# A nanobody against a MarR-type domain from Sphingomonas

The target is an HTH marR-type domain-containing protein from Sphingomonas, and the sequence used here may be one domain of it. MarR-family proteins are bacterial transcription regulators that bind DNA.

Target sequence: MSEDVGSIGDTLRRAAAMVAQRSAAALTDREVTLAESVLLRTLRDLGAVSPSVLAARMGLTRGAVTRLVDRLRAKRLVVRAAAGRDDRRYQTIALTGAGAVLIGTLLERIDASEAAIFGRLTAAERRDFDHLLRTVIAAACSRD

The site combines a helix end at L43, R44, D45 and L46, the loop that follows it (G47, A48, V49), strand residues including V79, A81, A82, T92, A94 and L95, and a second helix running from G97 past A100, I103 and G104 to L107. Most of these side chains are small or nonpolar, and R44 brings a positive charge.

The binder is a nanobody, a single antibody domain that usually binds through three loops, CDR1 to CDR3. Residues are numbered sequentially along the chain, not by an antibody scheme.

Starting binder: EVQLVESGGGLVQAGGSLRLSCVASGITISKAPMAWYRQPPGNERDWVATINEDRIVYADSVKGRFTVSRDNAKNTLYLQMNSLEPEDTATYYCWDYKRFIWGQGTLVTVSS

This is the structural model for those sequences.
Amino acid sequence: MSEDVGSIGDTLRRAAAMVAQRSAAALTDREVTLAESVLLRTLRDLGAVSPSVLAARMGLTRGAVTRLVDRLRAKRLVVRAAAGRDDRRYQTIALTGAGAVLIGTLLERIDASEAAIFGRLTAAERRDFDHLLRTVIAAACSRD
Amino acid sequence: EVQLVESGGGLVQAGGSLRLSCVASGITISKAPMAWYRQPPGNERDWVATINEDRIVYADSVKGRFTVSRDNAKNTLYLQMNSLEPEDTATYYCWDYKRFIWGQGTLVTVSS
């Protein structure tokens, strides 16, 4: 009974939570949370983009993204740029120089933490696992 | 091997203009997110501008004075700087978002 983990979805949720816990621990001595680091990584991937684009990519509400951006601005890791700066919806978010340096360091720590976990898989197993995860993500994003 | 090499810096009078170049090798910059940063003497690197596909965004402090462009045939990113002010004095860096690489920088000095 207590060891019945149920569906493959339950196993995926548990694995994701445990990997996230290790990633968060790798950030303990840094000035950012895991959620903040995901936003910084998203800016690294997309460049300077709007809060709406960040929200869509991160799977968060605009309000949640705004709060993360405000905290990162207070830490001087991101800046806003806008024509006139009238409305937060029309602002662009960009990494500062400190933010750009920090995310490089954070990714290195996260990669090391993940290597300790995924290193238990062969190269072929990692490739297949990545492919399967991407298939699941694509199916989950489909309406029909 | 991926490399970014900035050039075109120098000494210029306030009100003057300079054009900086960033030549990339080992990557194709035509659709890559790229940026210009600058580091004033004794200060942190500040964001200047980002180009992502066709969208270009500028820091408020340079908007209207600086223009980013790229030449895909030469794999080169440009920063045209007009109406330069002493506050623009800095080492200017080209940045590749995906590979986390900086160039060596090119110094711009704006004298009053």
């Amino acid at each position: 009974m207590s060891e019945d983990v149920g569906s493959i979805g339950d196993t995926l949720r548990r694995a994701a939570a445990m990997v996230a816990q290790r990633s968060a621990a790798a950030l303990t001595d840094r000035e950012v949370t895991l959620a903040e680091s995901v936003l910084l990584r998203t800016l690294r991937d997309l460049g300077a983009v709007s809060p709406s684009v960040l929200a869509a990519r991160m799977g968060l509400t605009r309000g949640a993204v705004t709060r993360l951006v405000d905290r990162l601005r207070a830490k001087r890791l991101v800046v806003r740029a806008a024509a006139g700066r009238d409305d937060r919806r029309y602002q662009t978010i960009a990494l500062t120089g400190a933010g750009a340096v920090l995310i490089g360091t954070l990714l290195e720590r996260i990669d090391a933490s993940e290597a300790a976990i995924f290193g238990r898989l062969t190269a072929a197993e990692r490739r297949d696992f990545d492919h399967l995860l991407r298939t699941v993500i694509a199916a989950a994003c489909s309406r029909d | 091997e991926v490399q970014l090499v900035e050039s075109g810096g120098g000494l210029v009078q306030a009100g003057g203009s300079l054009r900086l170049s960033c030549v990339a090798s080992g990557i194709t910059i035509s659709k890559a997110p790229m940026a210009w940063y600058r580091q004033p003497p004794g200060n942190e690197r500040d964001w200047v501008a980002t180009i992502n596909e066709d969208r270009i965004v500028y820091a408020d402090s340079v908007k209207g004075r600086f223009t980013v462009s790229r030449d895909n045939a030469k794999n080169t990113l440009y920063l045209q700087m007009n109406s330069l002010e002493p506050e623009d004095t800095a080492t200017y860096y080209c940045w590749d978002y995906k590979r986390f690489i900086w160039g060596q920088g090119t110094l711009v000095t704006v004298s009053s």

In the starting model, CDR3 supplies W95 against the target's A100, Y97 against R44, G47 and L95, and F100 against R44, I103, G104 and L107. In CDR2, T50 rests on G47 and A48, V57 touches T92, and the N52 side chain hydrogen-bonds to the backbone of L46. P33 in CDR1 meets L46, and framework residues Y37, R45, W47 and K63 add further contacts.

Structures and binding effects alike are computed, not measured, however plausible they look. Each mutant below is compared with the parent sequence, meaning the best design so far.

## Y97F and F100Q

This mutant changes two CDR3 residues, Y97→F and F100→Q, and is predicted to bind much worse than the parent sequence, which stays in place. In the parent, Y97 lies against the target's R44, G47 and L95, while F100 covers R44, I103, G104 and L107. In the mutant, neither new side chain has a placement the model trusts. Glutamine puts a polar group where a ring met mostly nonpolar residues, which may contribute, but the two edits cannot be separated.

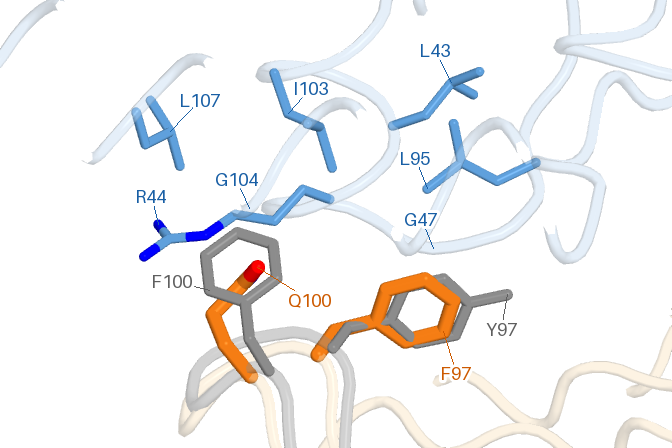
Y97→F and F100→Q modelled onto the parent's pose, with old side chains gray, new ones orange and target residues such as R44, G47, I103 and L107 blue. In every panel, a dashed line is a polar contact in that particular model; the text goes by what most predictions agree on, which may be fewer bonds.

## V57L and F100A

Here V57→L in CDR2 is paired with F100→A in CDR3, and the mutant is predicted to bind worse. The parent sequence is kept. L57 still touches the target's T92, as V57 does. A100 only grazes R44 and G104, and the contacts of F100 with I103 and L107 disappear. The small alanine side chain probably leaves part of the second helix uncovered, though the pairing means the loss cannot be assigned to it with certainty.

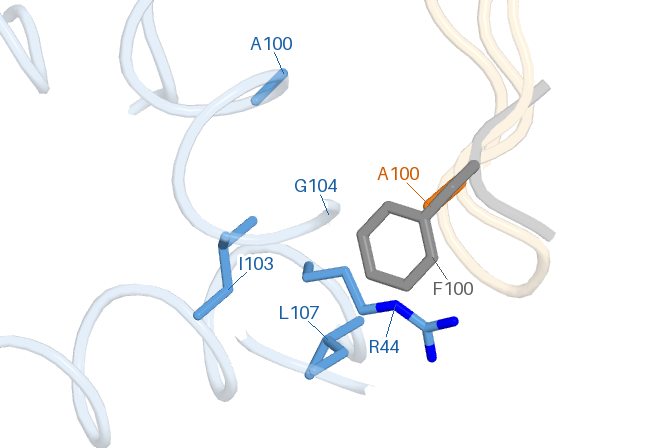
F100→A beside the target's R44, A100, I103, G104 and L107.

## Y97T

The single edit Y97→T, in CDR3, is predicted to weaken binding, so the parent sequence does not change. Y97 rests on the target's R44, G47 and L95; T97 has no reliably modelled position. Threonine is much smaller and has no aromatic ring, so lost contact area is a reasonable guess at the cause, at least in this parent.

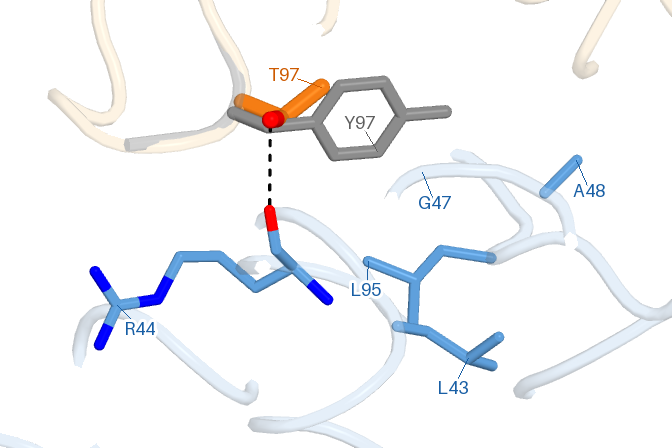
Y97→T near the target's L43, R44, G47, A48 and L95.

## T50D

T50→D, in CDR2, is predicted to weaken binding greatly, and it is not carried forward. T50 sits against G47 and A48 in the target's loop. The model gives D50 no dependable position there. Aspartate is close to threonine in size but carries a negative charge, which likely sits poorly against two small, uncharged residues.

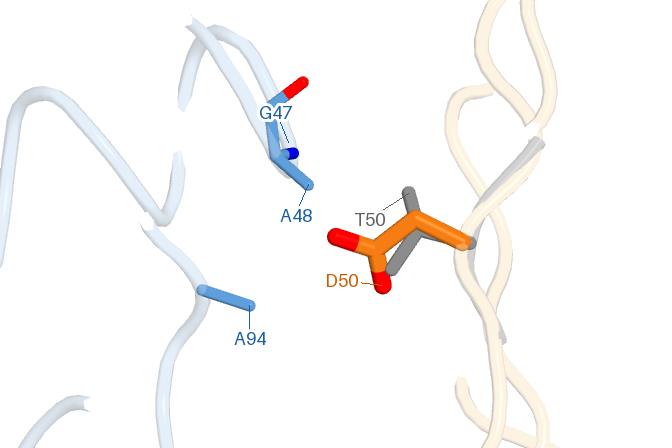
T50→D modelled onto the parent's pose, facing the target's G47, A48 and A94.

## Y58F

Y58→F, in CDR2, is predicted to strengthen binding, and the mutant becomes the new parent sequence. The edit removes one hydroxyl and keeps the ring. Y58 lies at the edge of the interface, just within reach of the target's A81; F58 reaches A81 and A82 just as lightly. A less polar side chain may suit these alanines, but contacts this slight do not really explain the gain.

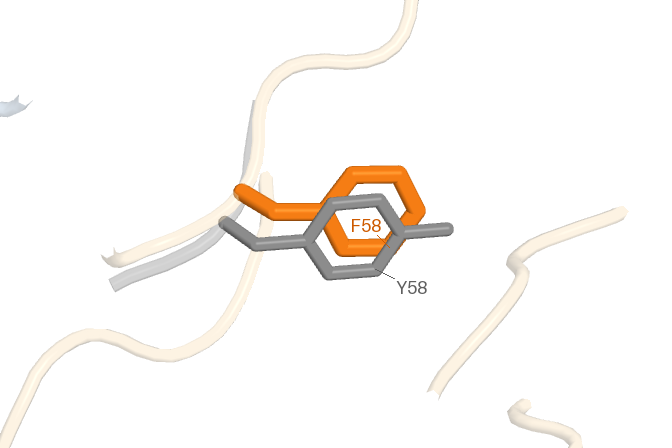
Y58→F at the edge of the interface, where no target residue is close enough to be drawn.

## N52Q

N52→Q, in CDR2, is predicted to bind much worse, so the parent sequence with F58 stays. The N52 side chain hydrogen-bonds to the backbone of the target's L46. Glutamine carries the same amide group on a longer side chain, yet the model finds no trustworthy position for it. The extra length is the likely problem, since the chemistry is otherwise alike.

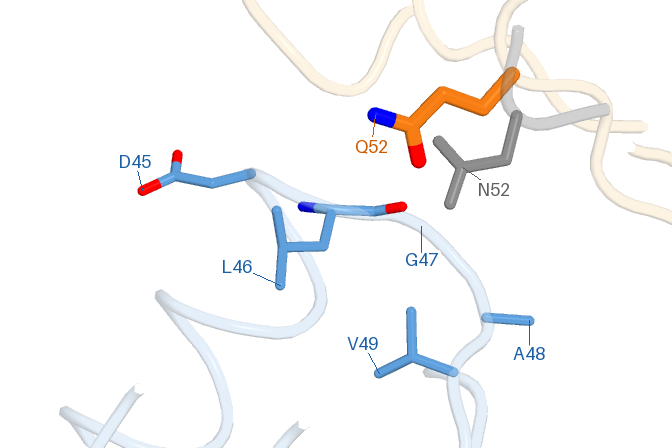
N52→Q near the target's D45, L46, G47, A48 and V49.

## V57T, Y97N and F100L

Three edits arrive together: V57→T in CDR2, with Y97→N and F100→L in CDR3. The mutant is predicted to bind better and becomes the parent sequence. T57 keeps the contact with the target's T92. N97 gives up the tyrosine's packing against R44, G47 and L95, but its side chain hydrogen-bonds to the backbone of R44. L100 keeps R44 and loses I103, G104 and L107, while the unchanged W95 now also meets L95. On balance contacts are lost, so they do not account for the gain, and no single edit can claim it.

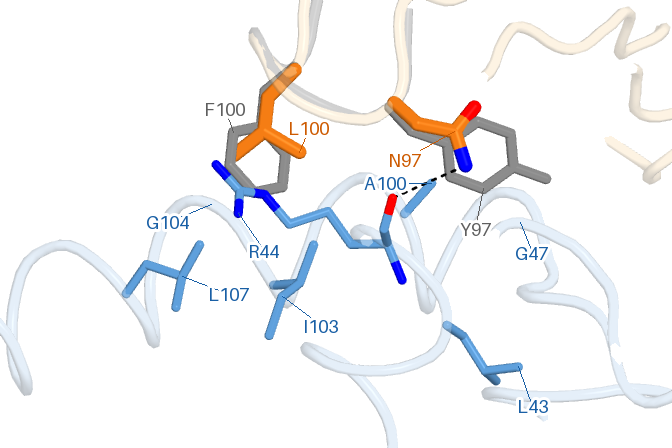
F100→L and Y97→N near the target's L43, R44, G47, A100, I103, G104 and L107.

## T57V

T57→V, in CDR2, restores the starting residue at this position and is predicted to leave binding about the same. The parent sequence keeps T57. Both side chains touch the target's T92, and V57 also reaches A48. Elsewhere, N52 gains contacts with G47 and A48, while N97 loses its hydrogen bond to R44. Threonine and valine are nearly the same size, which fits the small effect.

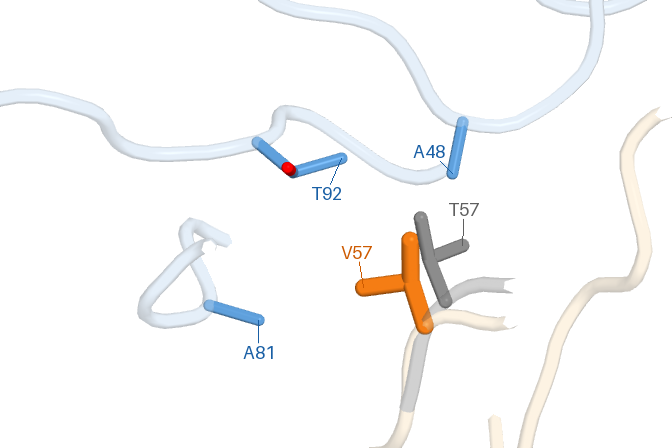
T57→V beside the target's A48, A81 and T92.

## W95F and N97Q

This mutant combines two CDR3 edits, W95→F and N97→Q, and its predicted binding is essentially unchanged. Neither edit is carried forward. F95 still rests on the target's A100 but no longer on L95. The Q97 side chain hydrogen-bonds to the backbone of L43 instead of R44, and also lies against R44. Each edit keeps the character of the original, aromatic at 95 and amide at 97, which may be why the pair is tolerated.

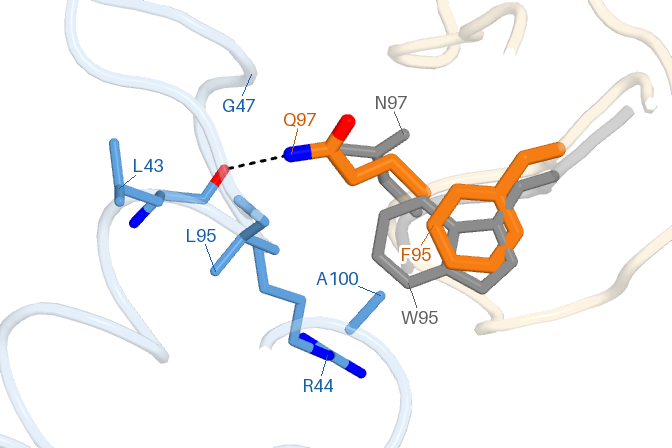
N97→Q and W95→F near the target's L43, R44, G47, L95 and A100.

## P33N and L100A

P33→N in CDR1 joins L100→A in CDR3, and the mutant is predicted to bind far worse. The parent sequence stands. P33 only skims the target's R44, D45 and G47, whereas the N33 side chain hydrogen-bonds to the backbone of D45 and L46. A100 still touches R44, but W95 loses L95 and N97 loses its bond to R44. The new hydrogen bonds evidently do not compensate in the model. Alanine's smaller size may matter, though either edit could be responsible.

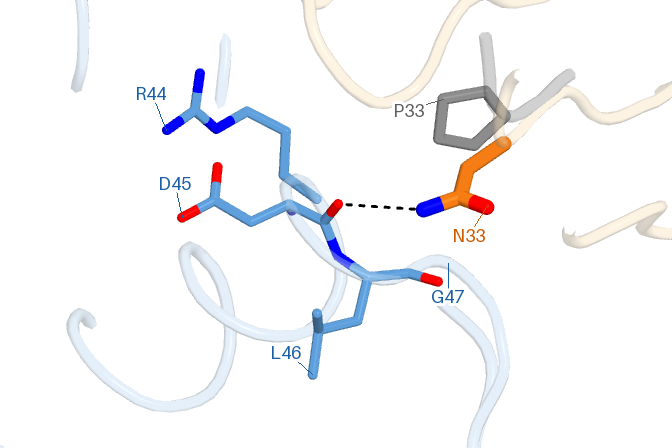
P33→N beside the target's R44, D45, L46 and G47.

## R55I, T57P and L100F

Two CDR2 edits, R55→I and T57→P, come with L100→F in CDR3. Together they are predicted to weaken binding greatly, and none is kept. The R55 side chain hydrogen-bonds to the backbone of the target's A48; I55 makes no lasting contact. P57 touches A48 as well as T92, and F100 regains I103, G104 and L107. The drop therefore comes despite added packing. Isoleucine's side chain cannot hydrogen-bond, so the loss at 55 is a plausible cause, but not an isolated one.

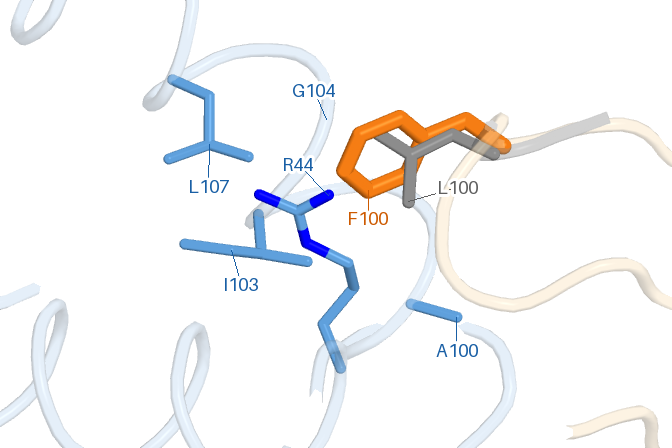
L100→F near the target's R44, A100, I103, G104 and L107.

## N97G

N97→G, in CDR3, is predicted to make little difference to binding, and the parent sequence keeps N97. The asparagine's side-chain hydrogen bond to the backbone of the target's R44 gives way to one from the glycine's own backbone. W95 also comes to rest on R44, and W102 on V101. Keeping a link to R44 may be what makes the missing side chain tolerable here.

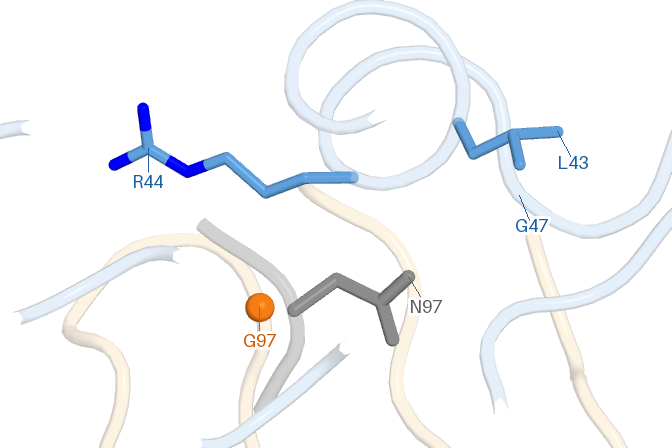
N97→G near the target's L43, R44 and G47.

## P33R and N52Q

P33→R in CDR1 is combined with N52→Q in CDR2, and the mutant is predicted to bind much worse. The parent sequence is unchanged. P33 has only light contact with the target's R44, D45 and G47, while N52 bonds to the backbone of L46. Neither replacement has a position the model is sure of. N52→Q alone brings a similarly large predicted loss in an earlier parent, so it may suffice here too, and R33 cannot be judged.

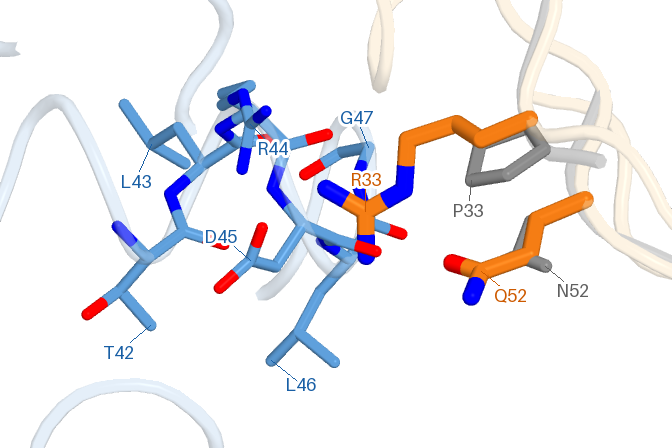
P33→R and N52→Q modelled onto the parent's pose, near the target's T42, L43, R44, D45, L46 and G47.

## T57P and N97Y

T57→P in CDR2 and N97→Y in CDR3 are made together. The mutant is predicted to bind better, and it becomes the parent sequence. P57 touches the target's A48 as well as T92. Y97, the starting residue restored, lies against L43, R44 and G47, and its backbone hydrogen-bonds to R44. The N52 side chain shifts its hydrogen bond from the backbone of L46 to that of A48. The larger aromatic side chain probably adds useful contact, but the share due to each edit is unknown.

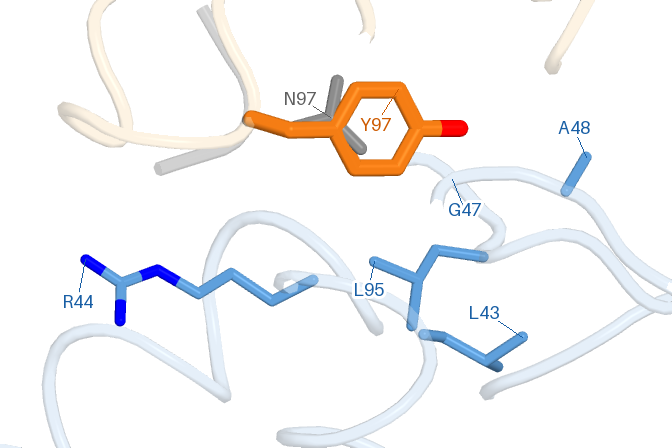
N97→Y near the target's L43, R44, G47, A48 and L95.

## W95E and Y97E

Two CDR3 aromatics become acidic, W95→E and Y97→E, and the mutant is predicted to bind far worse. The parent sequence holds. W95 rests on the target's L95 and A100, and Y97 on L43, R44 and G47. Neither glutamate is placed with any assurance, even with the positive R44 nearby. Replacing two broad rings with charged side chains probably sacrifices nonpolar contact, though the edits are not tested apart.

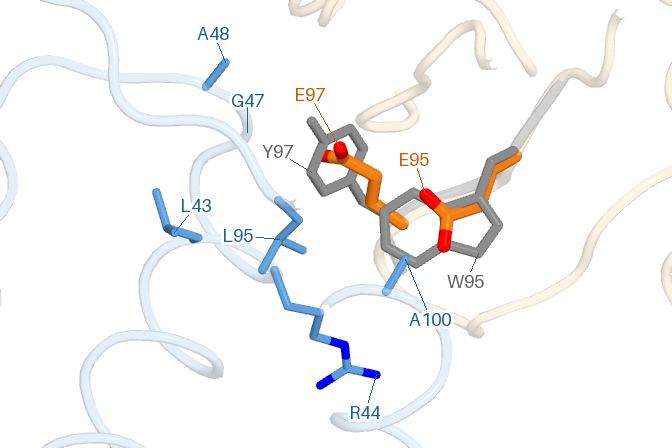
Y97→E and W95→E modelled onto the parent's pose, near the target's L43, R44, G47, A48, L95 and A100.

## N52W

N52→W, in CDR2, is predicted to weaken binding greatly and is not adopted. In this parent the N52 side chain hydrogen-bonds to the backbone of the target's A48. W52 has no position the model can support. Tryptophan is far bulkier and lacks the amide, so it likely neither fits the space nor replaces the bond.

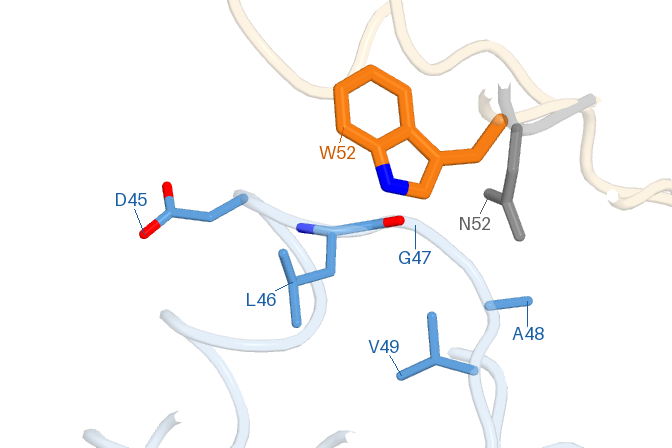
N52→W modelled onto the parent's pose, near the target's D45, L46, G47, A48 and V49.

## The resulting design

The best design is the parent sequence that emerges from T57→P with N97→Y. It differs from the starting binder by V57→P, Y58→F and F100→L, and is predicted to bind far better. Its modelled interface deserves moderate confidence.

Final binder: EVQLVESGGGLVQAGGSLRLSCVASGITISKAPMAWYRQPPGNERDWVATINEDRIPFADSVKGRFTVSRDNAKNTLYLQMNSLEPEDTATYYCWDYKRLIWGQGTLVTVSS

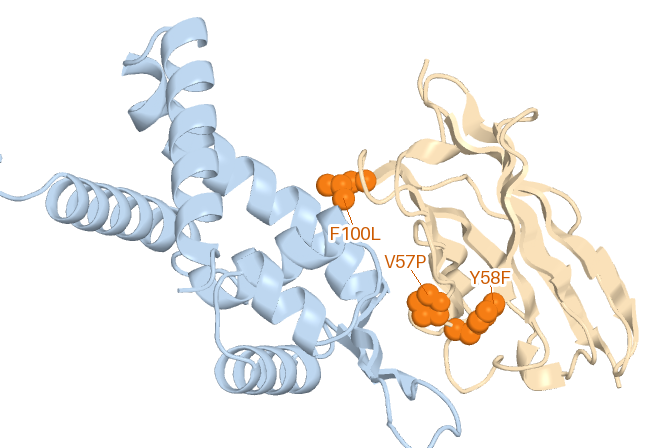
The whole final complex, with the target pale blue, the binder pale orange and the side chains that differ from the start shown as orange spheres.

## What this target wants from a binder

The predictions favor a binder that meets the target's 43–48 segment with a precise CDR2 and covers R44, L95 and A100 with CDR3. Position 52 is the most exacting: asparagine bonds to the loop's backbone, and every mutant with glutamine or tryptophan there is predicted to do much worse. Position 50 favors a small, uncharged residue such as threonine; aspartate is best avoided.

Position 57 accepts valine, threonine or proline beside T92. Proline appears in the best design, but also in a mutant predicted to be poor, so its own effect is unsettled. At 58, phenylalanine is favored over tyrosine, for reasons the contacts leave unclear.

In CDR3, position 95 favors an aromatic residue, and 97 depends on its surroundings. Tyrosine serves the best design, and asparagine or glycine is tolerated in an intermediate one, but threonine weakens predicted binding in the original. Position 100 appears to want a sizeable nonpolar side chain: leucine is in the best design, while alanine and glutamine occur only in poorer mutants, always with other edits. Acidic residues at 95 and 97 together look costly.

Positions 33 and 55 remain open, because their edits never appear alone. Keeping P33 and R55 is the cautious choice.